# Designing a minibinder for a putative Theileria UMP-CMP kinase

Target, the putative UMP-CMP kinase from Theileria: MPASGKTTISYKLEEIFGFKHISAGECLREEMDDSNSQYSSLIRSYIDKGEIVPGHITLSLMRKKINSFGWGKTVVTIDGFPRNLDNVQCWVREMSDIVEVINLICFVCSEETIKDRLKHRTEEMERSDDKLSVLENRLRVFRDQTDPVVLCFNAASKCLTINADAPREEVWDQVDRYIQSLGYKHVN

Starting binder: MKKYSDSELFMKALLVVASVVQESLQNPELQKILSNDEEMKEFAKKKAEKYGITDEEKKARVMEEVDKRMENEAFKKFREKVKKELEKRNQ

Predicted complex (target, then binder):
Amino acid sequence: MPASGKTTISYKLEEIFGFKHISAGECLREEMDDSNSQYSSLIRSYIDKGEIVPGHITLSLMRKKINSFGWGKTVVTIDGFPRNLDNVQCWVREMSDIVEVINLICFVCSEETIKDRLKHRTEEMERSDDKLSVLENRLRVFRDQTDPVVLCFNAASKCLTINADAPREEVWDQVDRYIQSLGYKHVN
Amino acid sequence: MKKYSDSELFMKALLVVASVVQESLQNPELQKILSNDEEMKEFAKKKAEKYGITDEEKKARVMEEVDKRMENEAFKKFREKVKKELEKRNQ
């Protein structure tokens, strides 16, 4: 979910459990800003519309991050992927024989709460209406393209759903308890 | 003679089920398939074949997982929502 706080939780997972974090959005933003990238303008066109970038591009960028960590006994948290069927298909084709998927954590937040959180942040911008319309399109894309994928993780009993409307401390407590229930321990 | 790992099996079954869900949402004619267990399973099997899952033993393992997912309560609730929506349109 856009503006759900999932990236903040991913950073805490790295701090508290030592997991490595990959943000698909950051990978795309870094590539979009690279003047030598053949993908820069294509990525920008999808992101400006609030649409999902083709999975082969996103996955190639994520593979570069994993290469930099070193393949092996590293637990990686990935936020922002998979977001649609194309993403899943790319993962199956390229990753499923070399990476074990542990679980999906879905942060669910009301659309009203998301819009309120983003309106506060965009009041400092001269083009808040444009930002709100992009947000509304991202929410539509999530419902139309991402919700079907989340349903399928639920149907496989591999989805933990967390209410992100709750205070951030409660959200973290739920994630923390879940990760520890899988056998992982805080790093000290 | 490689067998699918548990992780490969999980993701291949997920791809098949996700394809069935997405195509049924995009095509009203396919929504009728969700009302019939045999038609839905046959459609899912065709999707597995389209994704290159053609070895009979591997396909049987994938379809076993697909069947489990289709019996899950989350998927059953999805099917019920589609059935009700289809009935409203036919009234």

All structures here are computed, and every effect on binding is a prediction drawn from them rather than a measurement.

## Helix 1 and its neighbours

Problem: What does p.Glu8Asp+p.Lys12Glu do to the starting binder, which serves as the first parent?

Solution: It brings a predicted loss. The binder's Glu8 lies against target Ser96 and the like-charged Asp97, while the shorter Asp8 reaches only Ser96. Position 12 just grazes target Val92 either way. Added negative charge near Asp97 may be the cost.

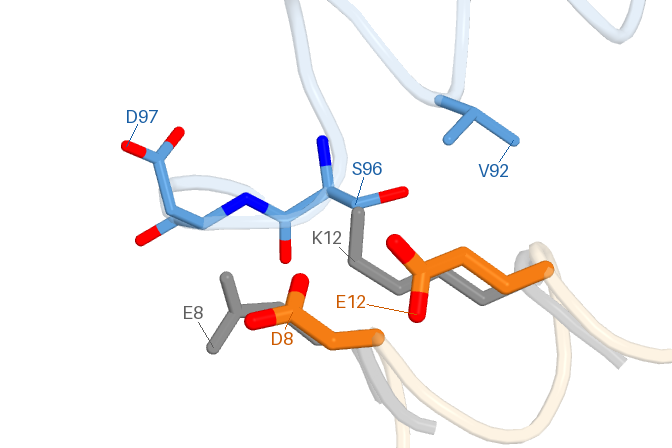
Close-up of p.Glu8Asp+p.Lys12Glu near target Val92, Ser96 and Asp97, with old side chains gray, new ones orange and target residues blue. These views use one predicted model apiece and draw its polar contacts as dashes; the discussion ignores those that don't recur across predictions.

Problem: How does the mutant p.Glu8Leu+p.Phe10Leu+p.Lys12Glu+p.Ser19Lys fare?

Solution: The predicted loss is large, and no reliable complex emerges. In the parent, Phe10 rests on target Val101, Phe153, Ala156 and Lys158, and Ser19 touches target Leu85. Leucine may cover the first patch poorly and lysine may suit the second badly, but the four replacements cannot be separated.

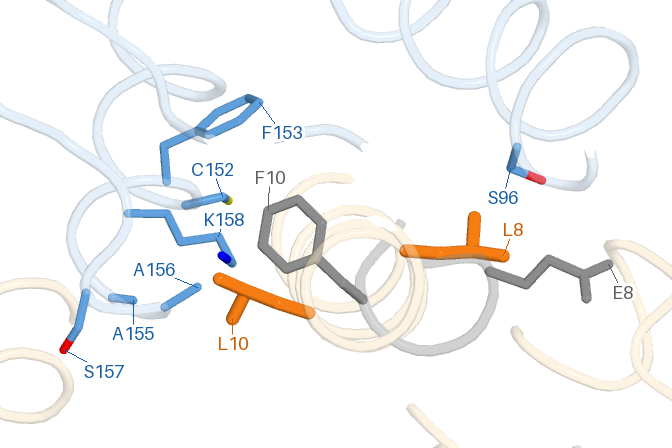
p.Phe10Leu+p.Glu8Leu laid onto the parent's pose, with target Ser96, Phe153, Ala156 and Lys158.

Problem: What follows from p.Glu8Gln+p.Met11Gln?

Solution: A predicted gain makes this mutant the parent. Neutral Gln8 hydrogen-bonds to target Asp97, where glutamate faced a like charge. Met11 lay against target Trp91, Val92, Ser96 and Val101; Gln11 keeps the last two and hydrogen-bonds to Trp91 and the Val99 backbone. The binder's Lys12 also gains a bond to Ser96, although Ser7 loses its bond to Val99. Amides, which both donate and accept hydrogen bonds, appear to suit this region.

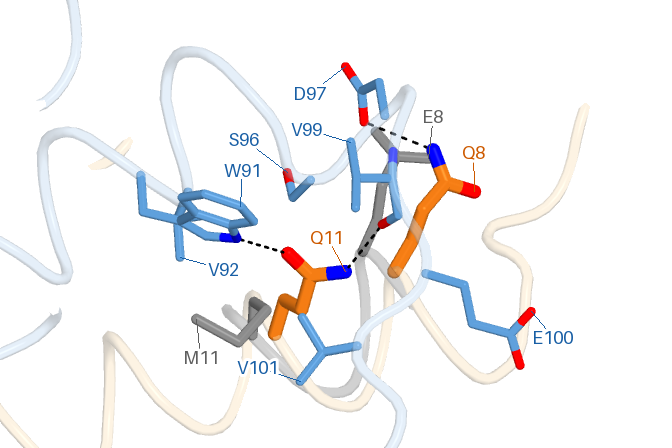
p.Met11Gln+p.Glu8Gln beside target Trp91, Ser96, Asp97 and Val99.

Problem: Where does p.Ser19Tyr+p.Tyr51Lys+p.Arg69Tyr+p.Phe78Lys lead?

Solution: To a large predicted loss, without a dependable binding position. In the parent, these residues touch target Leu85, Gln89, Ala155 with Ala156, and Leu151, respectively. Exchanging two aromatic rings for lysines could weaken both the contacts and the binder's own packing.

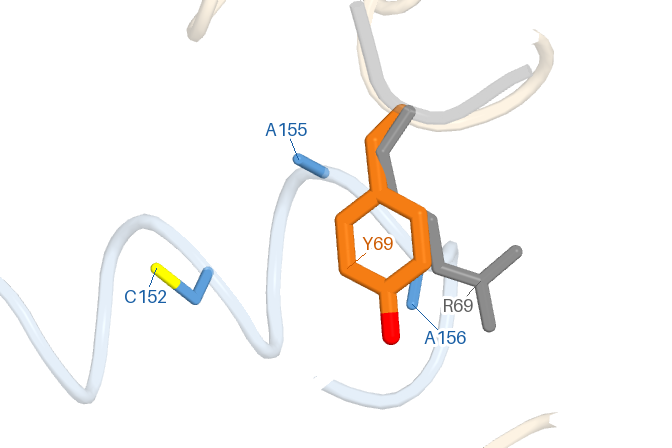
p.Arg69Tyr with target Cys152, Ala155 and Ala156.

Problem: How does p.Gln8Asp+p.Gln11Met compare with the parent?

Solution: It shows a predicted loss. Asp8 hydrogen-bonds to target Ser96 but gives up the bond to Asp97, beside which it places a negative charge. Met11 touches target Trp91, Ser96 and Val101 without glutamine's hydrogen bonds. The binder's Lys12 also lets go of Ser96, and new contacts from Tyr4 and Ser7 apparently fail to compensate.

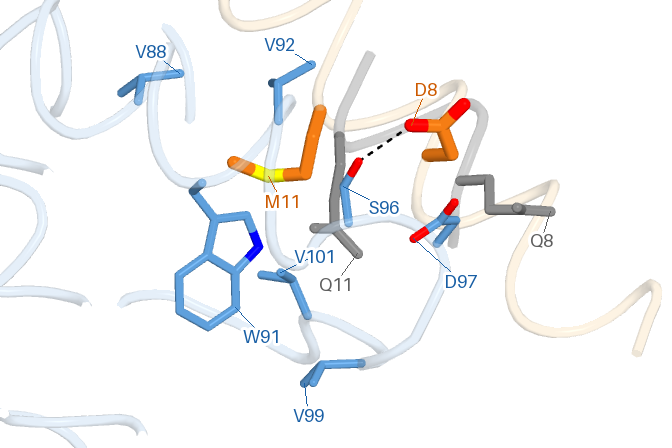
p.Gln11Met+p.Gln8Asp near target Trp91, Ser96, Asp97 and Val101.

Problem: What is the effect of p.Lys12Asn+p.Leu14His?

Solution: A large loss is predicted, and the binder cannot be placed with confidence. The parent's Lys12 hydrogen-bonds to target Ser96, and Leu14 sits against target Val88, Cys152 and Phe153. Asparagine may be too short for the first role, and histidine too polar for the second.

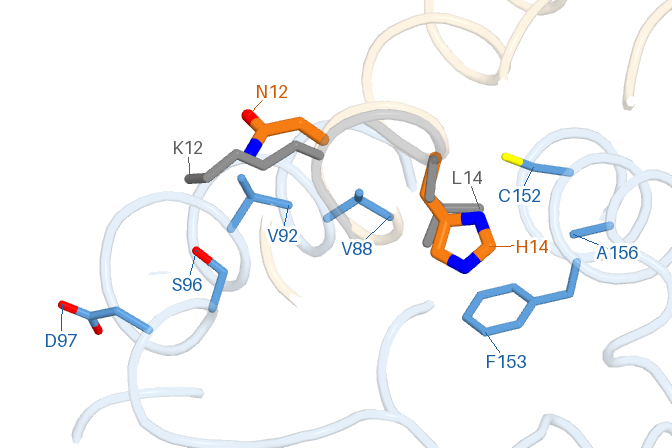
p.Leu14His+p.Lys12Asn with target Val88, Ser96, Cys152 and Phe153.

Problem: What happens with p.Gln8Asn+p.Gln11Met?

Solution: This mutant suffers a large predicted loss. Asn8 merely touches target Ser96, while Met11 lies against target Trp91, Val101 and Phe153. The hydrogen bonds of both glutamines disappear, as does that of Lys12. The earlier Asp8 version, which fared less badly, still bonded to Ser96, suggesting that polar attachment here matters.

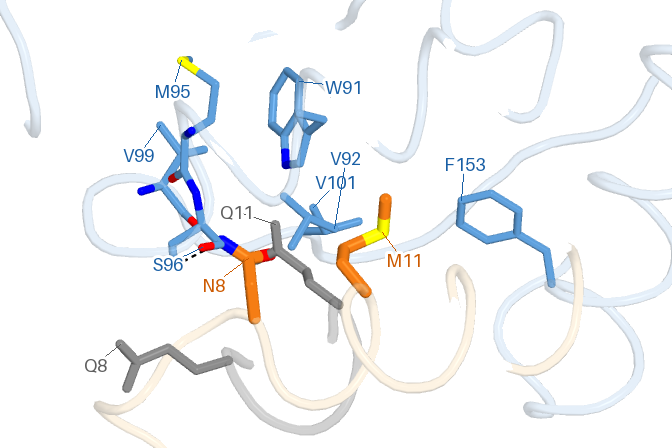
p.Gln11Met+p.Gln8Asn beside target Trp91, Ser96, Val101 and Phe153.

Problem: What comes of p.Gln11Asn+p.Leu14Glu+p.Ala18Tyr+p.Asn72Arg?

Solution: The result is a large predicted loss, with no trustworthy complex. Asn11 may fall short of target Trp91, and Glu14 brings charge to a nonpolar patch. Tyr18 adds bulk near target Leu85 and Cys152, while Arg72 displaces an asparagine bonded to the target's Ala155 backbone. Any of these could contribute.

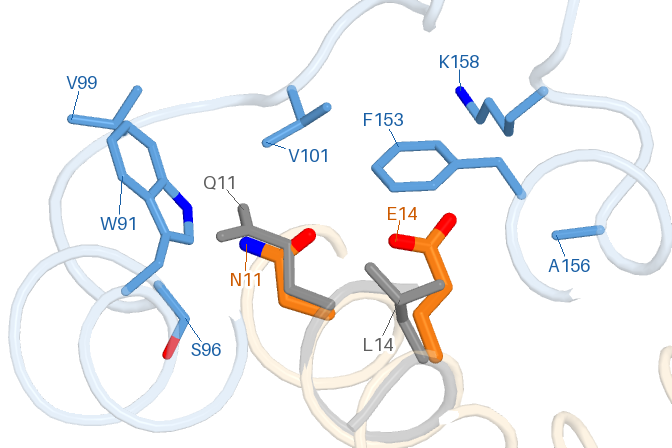
p.Gln11Asn+p.Leu14Glu superimposed on the parent's pose, with target Trp91, Val99, Val101 and Phe153.

## The surface around target Val101 and Ala156

Problem: How does the binder respond to p.Ser7Asn+p.Arg69Met?

Solution: With a predicted gain, so both replacements enter the parent. Asn7 keeps serine's contact with target Glu100 and adds a hydrogen bond to the Val101 backbone. On helix 4, Met69 retains arginine's contacts with target Ala155 and Ala156 and also reaches Cys152. A flexible, uncharged chain plausibly suits these small residues, though either replacement could account for the gain.

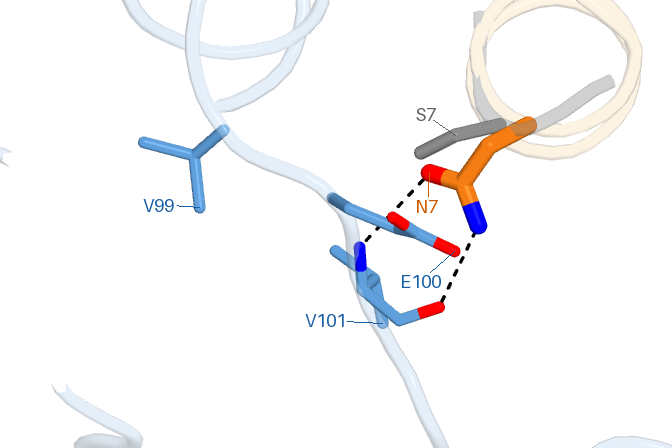
p.Ser7Asn next to target Val99, Glu100 and Val101.

Problem: What does p.Gln11Phe+p.Met69Tyr do?

Solution: It produces a large predicted loss. Phe11 touches target Trp91, Val92, Ser96 and Val101 but cannot make glutamine's side-chain hydrogen bonds. The binder's Phe10 slips off Val101, and Lys12 loses its bond to Ser96. Tyr69 meets the same residues as methionine, so position 11 is the likelier cause.

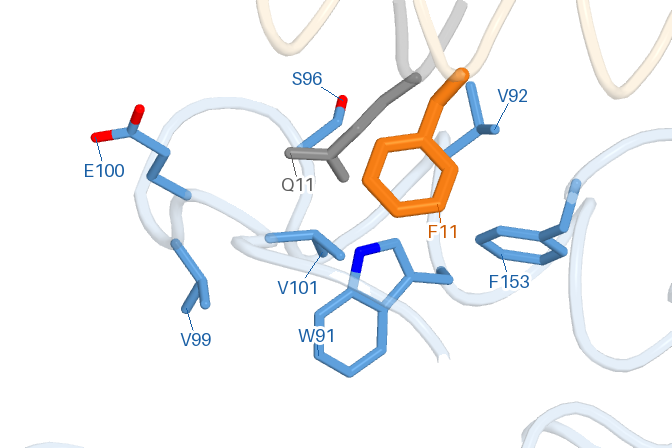
p.Gln11Phe among target Trp91, Val92, Ser96 and Val101.

Problem: What is the outcome of p.Phe10Lys+p.Val21Ala?

Solution: Predicted binding shows a loss. Lys10 leaves target Val101, Phe153 and Ala156, touching only the like-charged Lys158. Val21 rested on target Pro148 and Cys152, whereas Ala21 scarcely reaches Leu151 and Cys152. Both replacements reduce nonpolar contact, which probably explains the result.

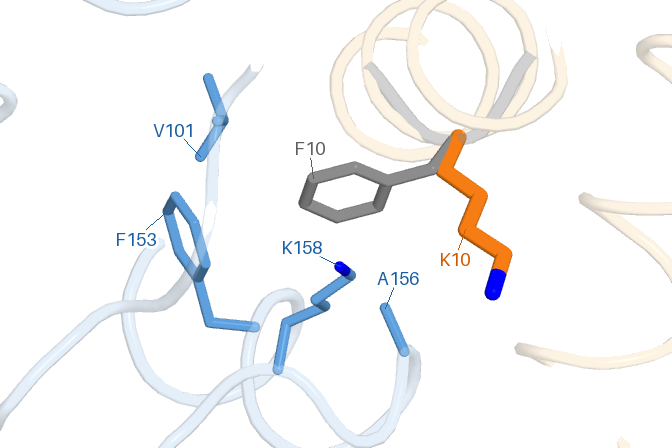
p.Phe10Lys with target Val101, Phe153, Ala156 and Lys158.

## Helix 4 and the loop before it

Problem: How does p.Asp55Glu+p.Lys58Leu+p.Lys59Phe+p.Asp67Glu turn out?

Solution: It yields a predicted gain and becomes the parent. None of these binder positions touches the target consistently, before or after, so contacts do not explain it. The replacements might steady helix 4 and its preceding loop, but that is conjecture.

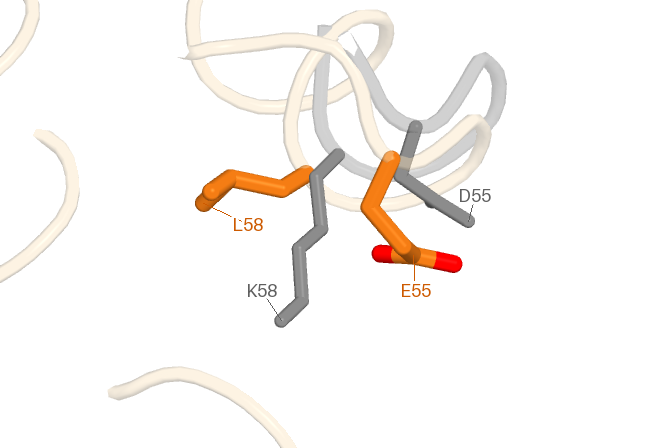
p.Asp55Glu+p.Lys58Leu, with no target residue near enough to draw.

## Along the face of helix 1

Problem: What results from p.Gln8Ala+p.Gln11Met+p.Ala18Leu+p.Lys88Arg?

Solution: A predicted loss. Ala8 and Met11 forfeit the glutamines' hydrogen bonds, and the binder's Lys12 loses both its bond to target Ser96 and the salt bridge it makes to Asp97 in the current parent. Leu18 reaches target Leu85, Val88, Pro148, Val149 and Cys152, far beyond alanine, but this seemingly cannot offset the polar losses. The binder's Arg88, like the lysine before it, makes no lasting contact.

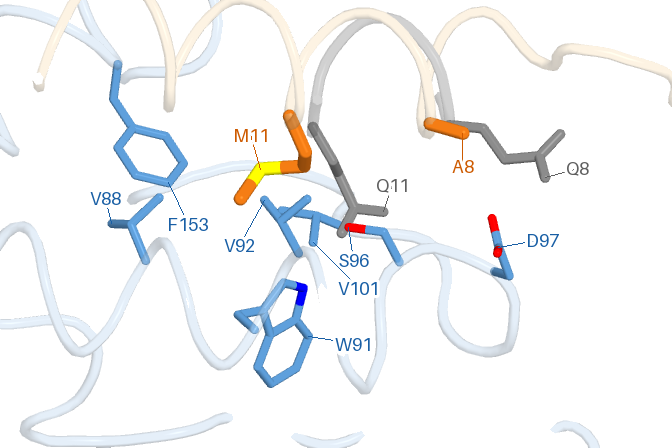
p.Gln11Met+p.Gln8Ala near target Trp91, Ser96, Asp97 and Phe153.

Problem: How does p.Leu14Tyr+p.Val21Met perform?

Solution: The predicted loss is large. Tyr14 keeps leucine's contacts with target Cys152 and Phe153, adds Val88 and Val149, and hydrogen-bonds to the Val149 backbone. Met21 keeps target Leu151 and Cys152 but loses Pro148. These contacts hardly explain so steep a drop; the larger side chains may crowd the helix against the target.

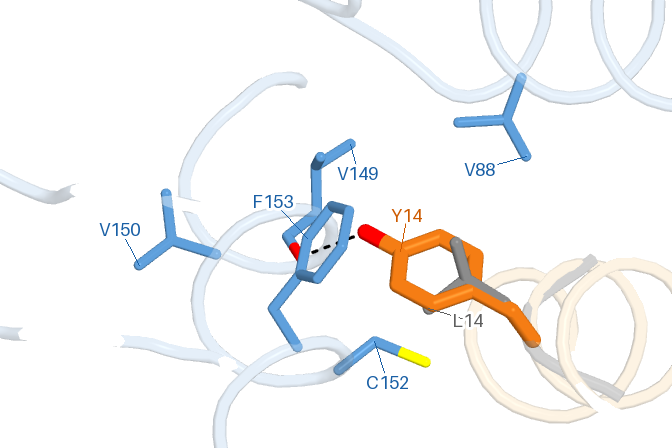
p.Leu14Tyr with target Val88, Val149, Cys152 and Phe153.

Problem: What changes with p.Gln8Asn+p.Leu15Trp+p.Gln22Lys+p.Met69Tyr?

Solution: The mutant shows a predicted loss. Asn8 bonds to target Asp97 and the Ser96 backbone, and both Lys22 and the Trp15 backbone bond to target Gln89. However, Trp15 loses leucine's contact with target Val88, while Tyr69 and the binder's Val17 both leave Cys152. Poorer nonpolar fit may outweigh the added hydrogen bonds.

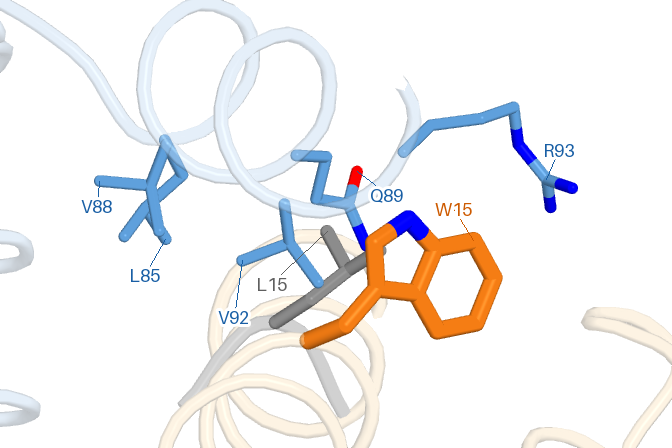
p.Leu15Trp beside target Val88, Gln89 and Val92.

Problem: What effect does p.Phe10Tyr+p.Lys12Met have?

Solution: A loss is predicted. Tyr10 stays on target Val101, Ala156 and Lys158 but no longer meets Phe153. Uncharged Met12 only brushes target Val92 and Ser96, giving up lysine's hydrogen bond and salt bridge, and Gln8 loses its bond to target Asp97. Either the lost ring contact or the thinner polar network could be responsible.

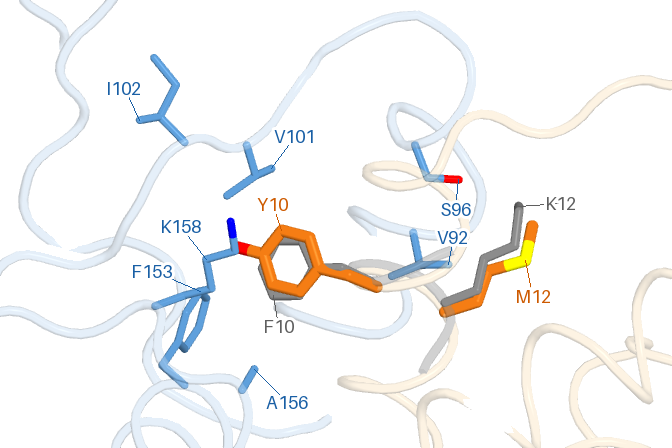
p.Phe10Tyr+p.Lys12Met with target Val92, Ser96, Val101 and Phe153.

Problem: How does p.Val17Tyr+p.Ala18Leu compare with the parent?

Solution: It comes out as a predicted loss. Tyr17 adds target Ala155 to valine's contact with Cys152, and Leu18 again spreads over target Leu85, Val88, Pro148, Val149 and Cys152. Meanwhile, the binder's Val21 leaves Pro148 and Leu151, and Ala74 leaves target Asn154. Extra bulk mid-helix may push neighbouring residues away.

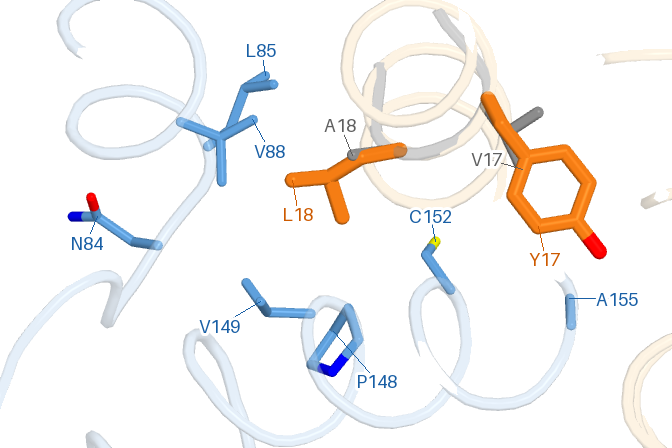
p.Ala18Leu+p.Val17Tyr near target Leu85, Pro148, Cys152 and Ala155.

## The complete interface

The best design carries p.Ser7Asn+p.Glu8Gln+p.Met11Gln+p.Asp55Glu+p.Lys58Leu+p.Lys59Phe+p.Asp67Glu+p.Arg69Met. It shows a large predicted gain over the start, with a confidently modelled interface.

Final binder: MKKYSDNQLFQKALLVVASVVQESLQNPELQKILSNDEEMKEFAKKKAEKYGITEEELFARVMEEVEKMMENEAFKKFREKVKKELEKRNQ

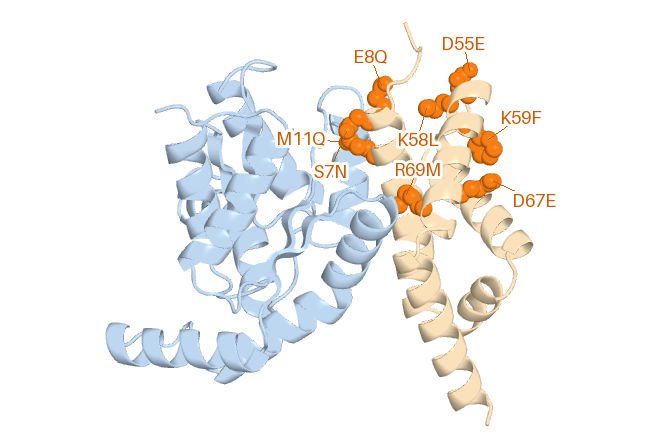
The final complex, with the target pale blue, the binder pale orange and side chains that differ from the start as orange spheres.

The predictions favor a binder whose first helix is polar near its start and nonpolar further along. Amides at positions 7, 8 and 11 hydrogen-bond to the target's Val101 backbone, Asp97, and Trp91 with the Val99 backbone, respectively. Positively charged Lys12 engages target Ser96 and Asp97.

The nonpolar side favors Phe10 against target Val101 and Phe153, Leu14 against Cys152 and Phe153, and Leu15 against Val88 and Val92. Compact Val17, Ala18 and Val21 suit the surface around target Pro148 and Cys152. Flexible Met69 covers target Cys152, Ala155 and Ala156, supported by binder Asn72 at the Ala155 backbone and Phe78 on Leu151.

The predictions argue against acidic side chains near target Asp97, giving up Gln11, charge at positions 10 and 14, and extra bulk in the middle of helix 1. Because every mutant combines replacements, these preferences are inferred from patterns. Additional contacts alone often bring no predicted gain, while positions away from the target can still matter.